# Tuning a nanobody against a bacterial DUF5666 protein

An arginine sits on one strand of this bacterial DUF5666 domain-containing protein, offering both a positive charge and a long side chain to lean against. Around it, the target presents a mixed surface of strands and polar loops, explored here through a ranked series of nanobody mutants. All structures and outcomes came from computer predictions, and none was measured at the bench.

Target sequence: MAYRIFDVKVAKVEASRLVIKRKRVKENKVKYLKTAFVVNNQTLITDKDNHTVTLLDIKVGSRVTIDFIKTQDRKLLAKGINALRSVYK

Starting nanobody: EVQLVESGGGLVQPGGSLRLSCAASGFTFFKYNMGWFRQAPGQEREFVALIGWGGSYTDYSDSARGRFTISRDNAKNTVYLQMNSLKPEDTGVYFCAASNGPFFWRVEDYPYWGQGTQVTVSS

Residues are numbered sequentially along each chain, with no antibody numbering scheme, and belong to the nanobody unless labelled as the target's. In the starting model, CDR3 lay across the target's strands, while CDR2 met target residues Q42, L44, H51 and K79.

## 1. P102->D

P102->D ranked far worse than the starting design. This CDR3 proline had rested against the target's N82, and with aspartate the nanobody could not be placed reliably. Proline restricts the backbone, so the mutation may have loosened the loop, besides putting a charge where a nonpolar ring had been.

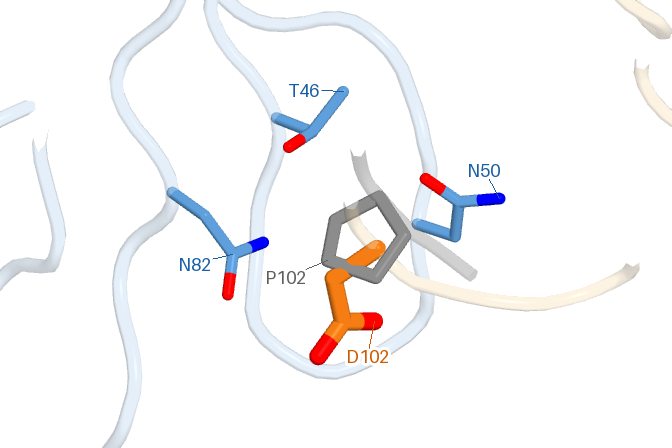
P102->D overlaid on the earlier pose, with the old side chain gray, the new one orange and target residues T46, N50 and N82 blue. These views use one predicted model apiece and draw its polar contacts as dashes; some don't hold up in repeat predictions, and the text doesn't count them.

## 2. D109->A

Predicted affinity decreased with D109->A. The CDR3 aspartate had formed a salt bridge with the target's R4, although it also lay near the negative target residue D67. The mutant had no trustworthy binding pose, suggesting that the bridge was worth more than any relief from repulsion.

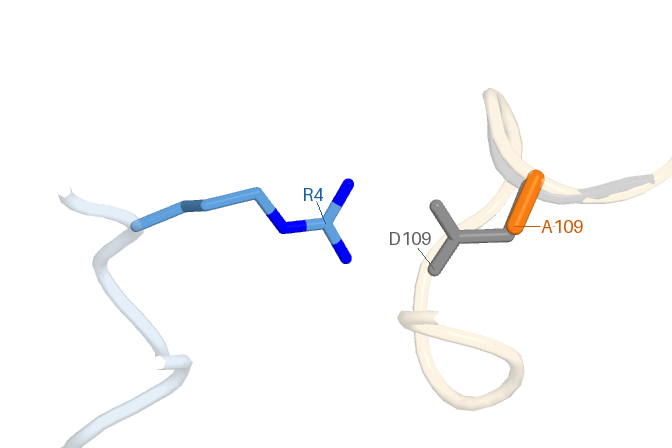
D109->A overlaid on the earlier pose, beside target residue R4.

## 3. Y57->M/N100->S

The pair Y57->M/N100->S was predicted to be deleterious. In CDR2, Y57 had lain against target residues Q42 and L44 and hydrogen-bonded to the former's backbone, while N100 in CDR3 only grazed the target's N50. Methionine cannot replace that hydrogen bond, but the mutant's pose was uncertain and neither mutation could be blamed alone.

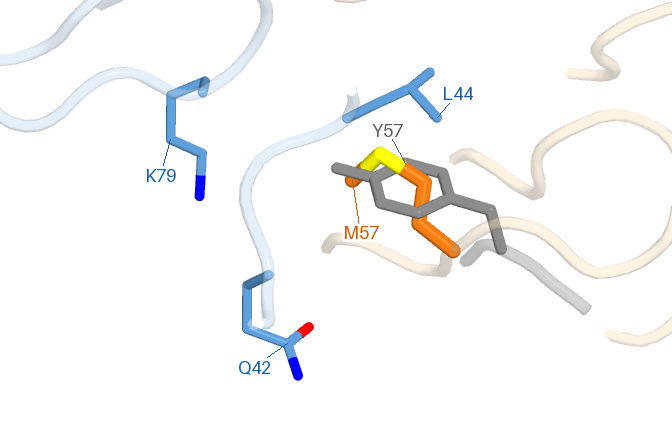
Y57->M with target residues Q42, L44 and K79.

## 4. D109->Y

With D109->Y, predicted binding was sharply reduced. Like alanine, tyrosine removed the charge that paired with the target's R4, and no dependable pose emerged. Its bulky ring may also have been hard to accommodate, which would explain the heavier penalty.

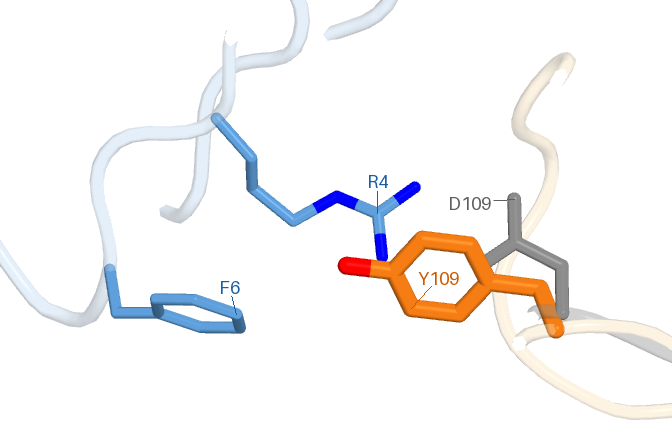
D109->Y overlaid on the earlier pose, near target residues R4 and F6.

## 5. G52->H

G52->H greatly increased predicted affinity and gave the best design so far. The CDR2 glycine had made no lasting contact, whereas histidine settled against target residues L44 and T52 and hydrogen-bonded to the backbone of the target's N50. It probably filled space that glycine had left empty. Elsewhere, W53, F103 and R106 gained contacts with the target's N50, I66 and A2, respectively.

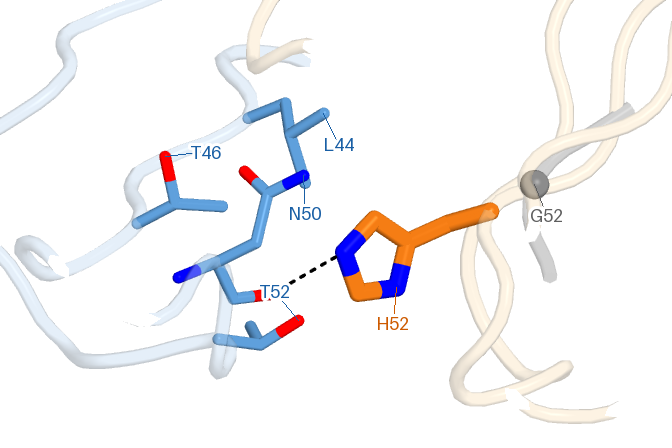
G52->H among target residues L44, T46, N50 and T52.

## 6. F30->S/N100->R

Added to that design, F30->S/N100->R ranked better, and both mutations were carried forward with H52. Position 30 in CDR1 made no consistent target contact before or after. Where N100 had only brushed the target's N50, R100 made a backbone hydrogen bond to it, and R106 now leaned on the target's R4. CDR3 may have seated more snugly, but the two mutations' contributions could not be separated.

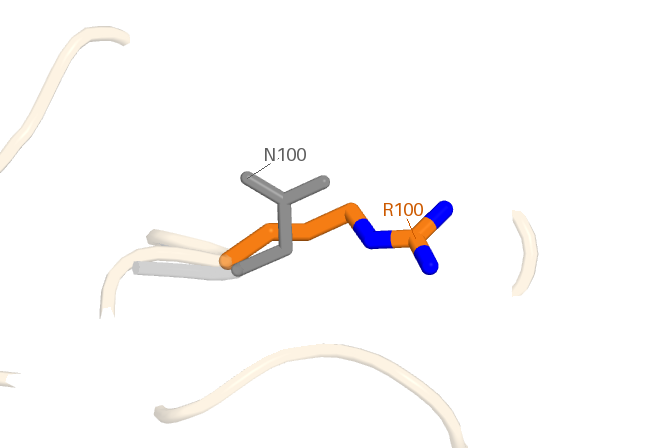
N100->R, with no target residue near enough to be drawn.

## 7. D59->H

D59->H was predicted to be damaging. This CDR2 aspartate had formed a salt bridge with the target's K79, while histidine only skimmed the target's Q42. Neighbouring T58 also lost its backbone hydrogen bond to that glutamine. Histidine is mostly uncharged at neutral pH, which probably made it a poor partner for the lysine.

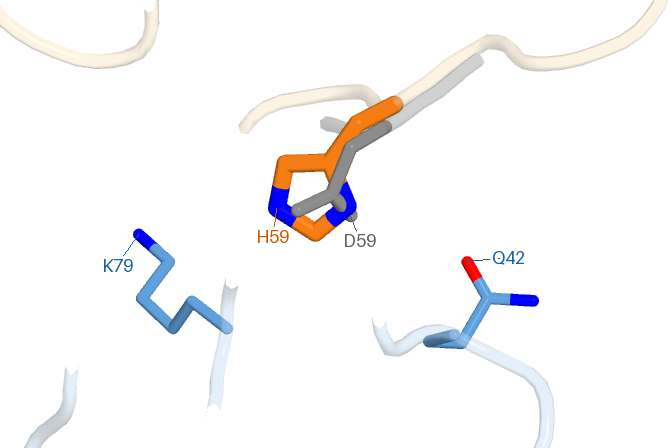
D59->H with target residues Q42 and K79.

## 8. R106->S

The R106->S mutant ranked worse than the best design so far. From CDR3, arginine had touched the target's A2 and R4, hydrogen-bonded to its Y3 backbone and formed a salt bridge with its D67. Serine avoided the like charge of the target's R4 but was apparently too short to keep any of those contacts.

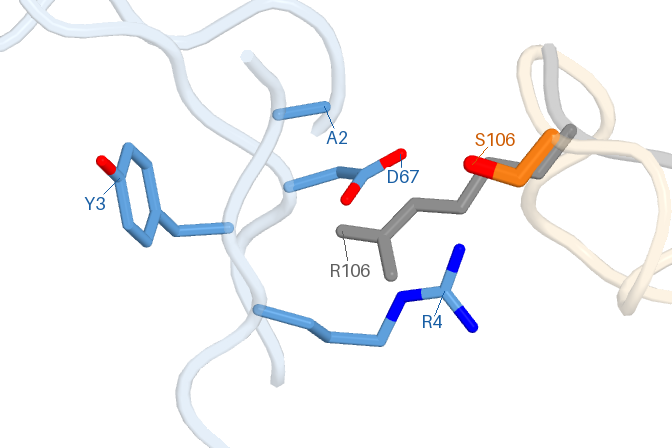
R106->S with target residues A2, Y3, R4 and D67.

## 9. Y57->H/W105->F

Predicted affinity fell steeply with Y57->H/W105->F. H57 still touched the target's L44 and Q42, but the hydrogen bonds from positions 57 and 58 to that glutamine were gone. In CDR3, W105 had covered target residues L44, K79 and G80, whereas the smaller phenylalanine met the target's D67 and K79. Keeping both positions aromatic was not enough, though either mutation could have caused the drop.

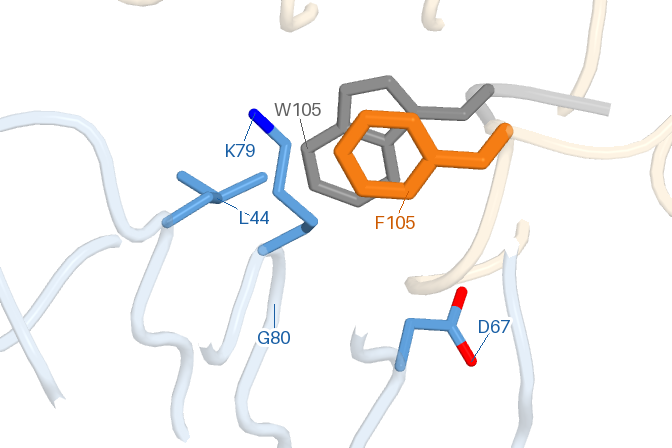
W105->F with target residues L44, D67, K79 and G80.

## 10. F103->M

F103->M reduced predicted binding. This CDR3 ring had spanned target residues R4, T65, I66, D67, G80, I81 and N82. Methionine kept much of that footprint but missed the target's I81 and N82, and H52 and R106 also lost contacts. A flexible chain seemed to cover these strands less well than a flat ring.

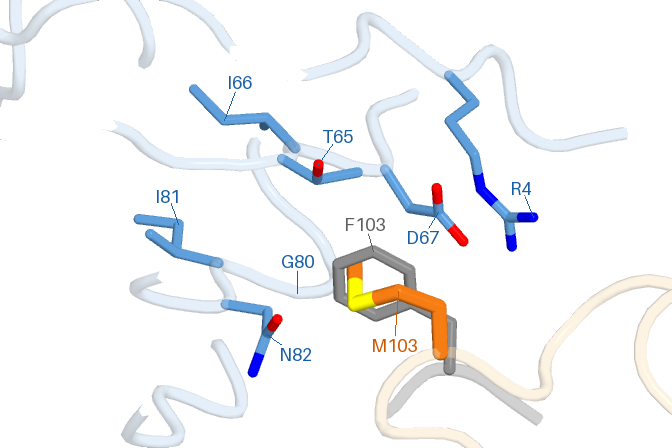
F103->M among target residues R4, T65, I66, D67, G80, I81 and N82.

## 11. H52->F

H52->F was predicted to be neutral, so histidine stayed. Phenylalanine gave up the hydrogen bond to the target's N50 backbone but nestled among target residues L44, T46, N50 and T52. Filling this space appeared to matter most, with broader packing perhaps offsetting the missing bond.

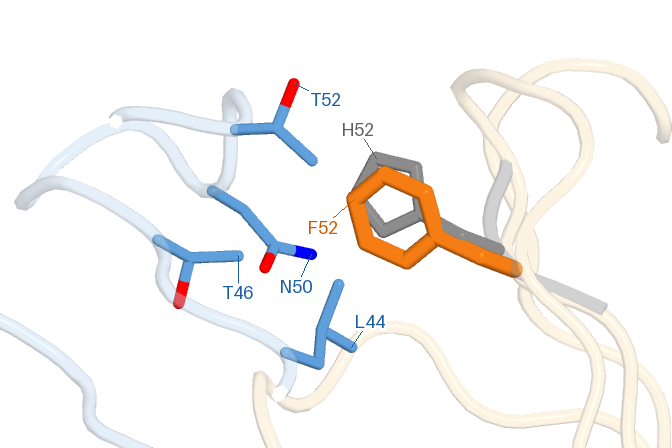
H52->F among target residues L44, T46, N50 and T52.

## 12. Y57->V/W105->L

The double mutant Y57->V/W105->L ranked far worse. Valine still touched the target's L44, but positions 57 and 58 again lost their hydrogen bonds to the target's Q42. Leucine kept the target's K79 while trading its L44 and G80 for A2, and the contacts of H52 shifted too. Smaller hydrophobic side chains seemed poor stand-ins for this pair of rings, although the share of each mutation was unclear.

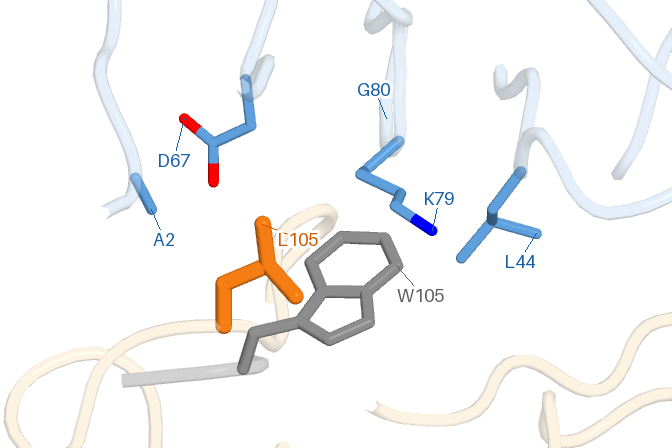
W105->L with target residues A2, L44, D67, K79 and G80.

## 13. F103->L

F103->L was predicted to be deleterious. Leucine retained target residues R4, T65, D67 and G80 but fell short of the target's I66, I81 and N82, and R100 lost its backbone hydrogen bond. As with methionine, hydrophobicity alone apparently could not replace the ring's breadth.

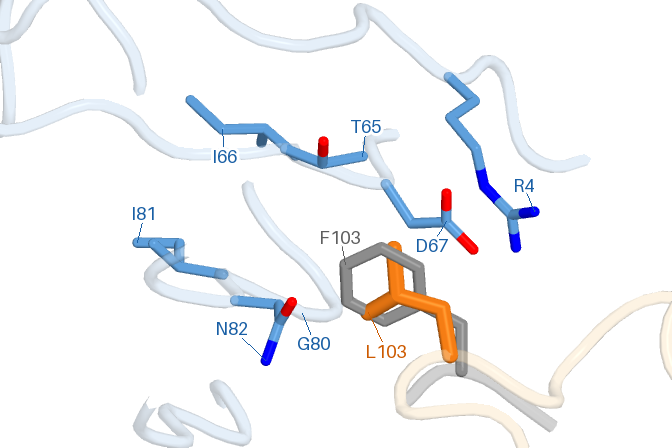
F103->L among target residues R4, T65, I66, D67, G80, I81 and N82.

## 14. R106->M

Predicted affinity decreased with R106->M. Methionine reached the target's A2 but lost arginine's other contacts, including the hydrogen bond to the target's Y3 and the salt bridge with its D67. Together with the serine mutant, this suggested that the position needed both reach and a polar tip.

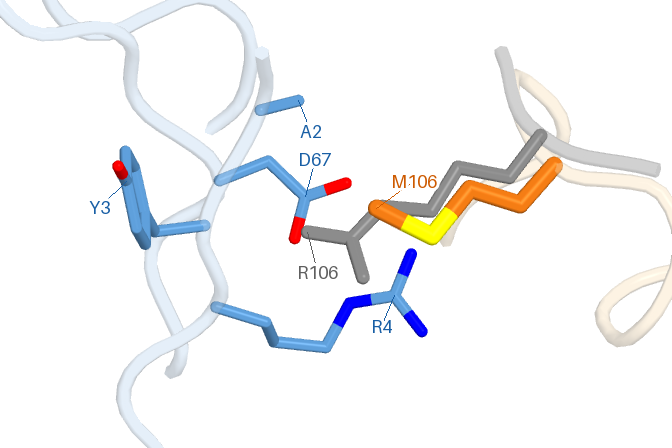
R106->M with target residues A2, Y3, R4 and D67.

## 15. Y57->Q

Y57->Q was predicted to be highly damaging. Glutamine stayed against the target's L44, but the hydrogen bonds from positions 57 and 58 to the target's Q42 disappeared, as they had with histidine and valine. This single mutation showed that tyrosine mattered to the prediction in its own right. Its rigid ring probably held the hydroxyl within reach of the target backbone and steadied CDR2.

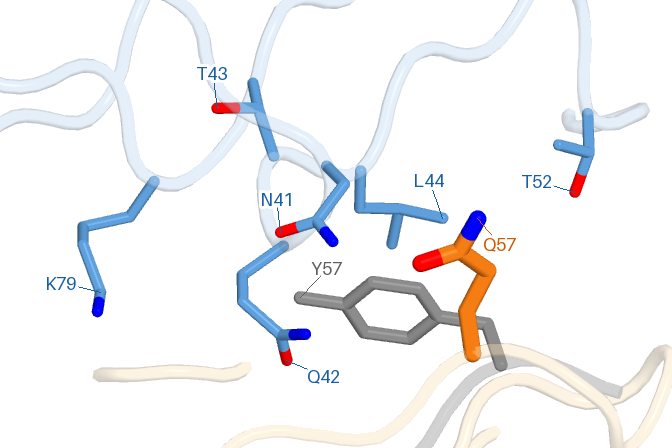
Y57->Q with target residues N41, Q42, T43, L44, T52 and K79.

## 16. R106->Y

R106->Y improved predicted binding and joined the best design so far. Tyrosine lay against the target's A2 and D67, replacing the salt bridge to that aspartate with a hydrogen bond. Unlike serine or methionine, it offered both reach and a polar tip. Its likely advantage over arginine was that it brought no positive charge near the target's R4.

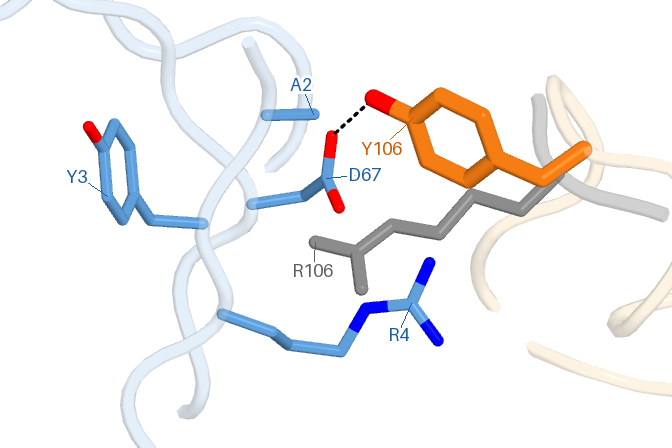
R106->Y with target residues A2, Y3, R4 and D67.

## 17. D109->E

Predicted binding was essentially unchanged by D109->E, and aspartate was retained. Glutamate preserved the salt bridge with the target's R4, although F103 lost touch with the target's I66. Set beside alanine and tyrosine, this suggested that negative charge mattered more here than exact length.

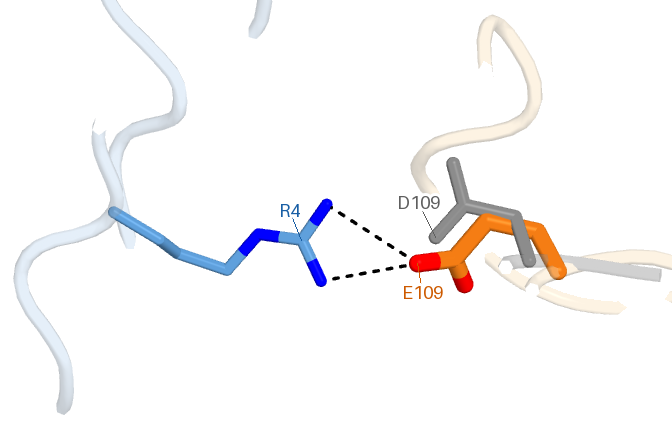
D109->E beside target residue R4.

## What this target wants from a binder

The best design overall carried F30->S/G52->H/N100->R/R106->Y. It ranked far better than the start, and its interface was predicted with confidence.

Final nanobody: EVQLVESGGGLVQPGGSLRLSCAASGFTFSKYNMGWFRQAPGQEREFVALIHWGGSYTDYSDSARGRFTISRDNAKNTVYLQMNSLKPEDTGVYFCAASRGPFFWYVEDYPYWGQGTQVTVSS

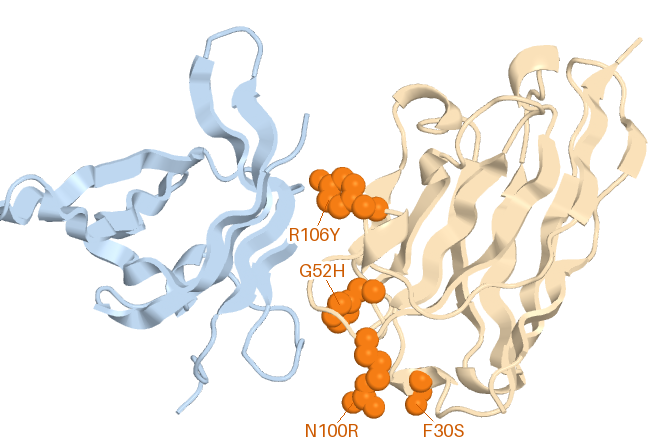
The final complex, with the target pale blue, the nanobody pale orange and the side chains that differ from the start as orange spheres.

The predictions favor an interface built on aromatic rings: phenylalanine at 103 spread across the target's strands, tyrosine at 57 reaching the backbone of the target's Q42, and histidine or phenylalanine at 52 filling the space by the target's N50 and T52. At 106 they prefer tyrosine, which can engage the target's D67 without repelling its R4. W105 also looks worth keeping, although it was only changed together with Y57, and S30 and R100 are supported only as a pair.

Around those rings, the predictions favor acids facing the target's positive charges, with aspartate at 59 for the target's K79 and either acid at 109 for its R4. They argue against removing those charges, replacing the rings at 57 and 103 with flexible chains, using a short or purely hydrophobic side chain at 106, or exchanging P102 for aspartate.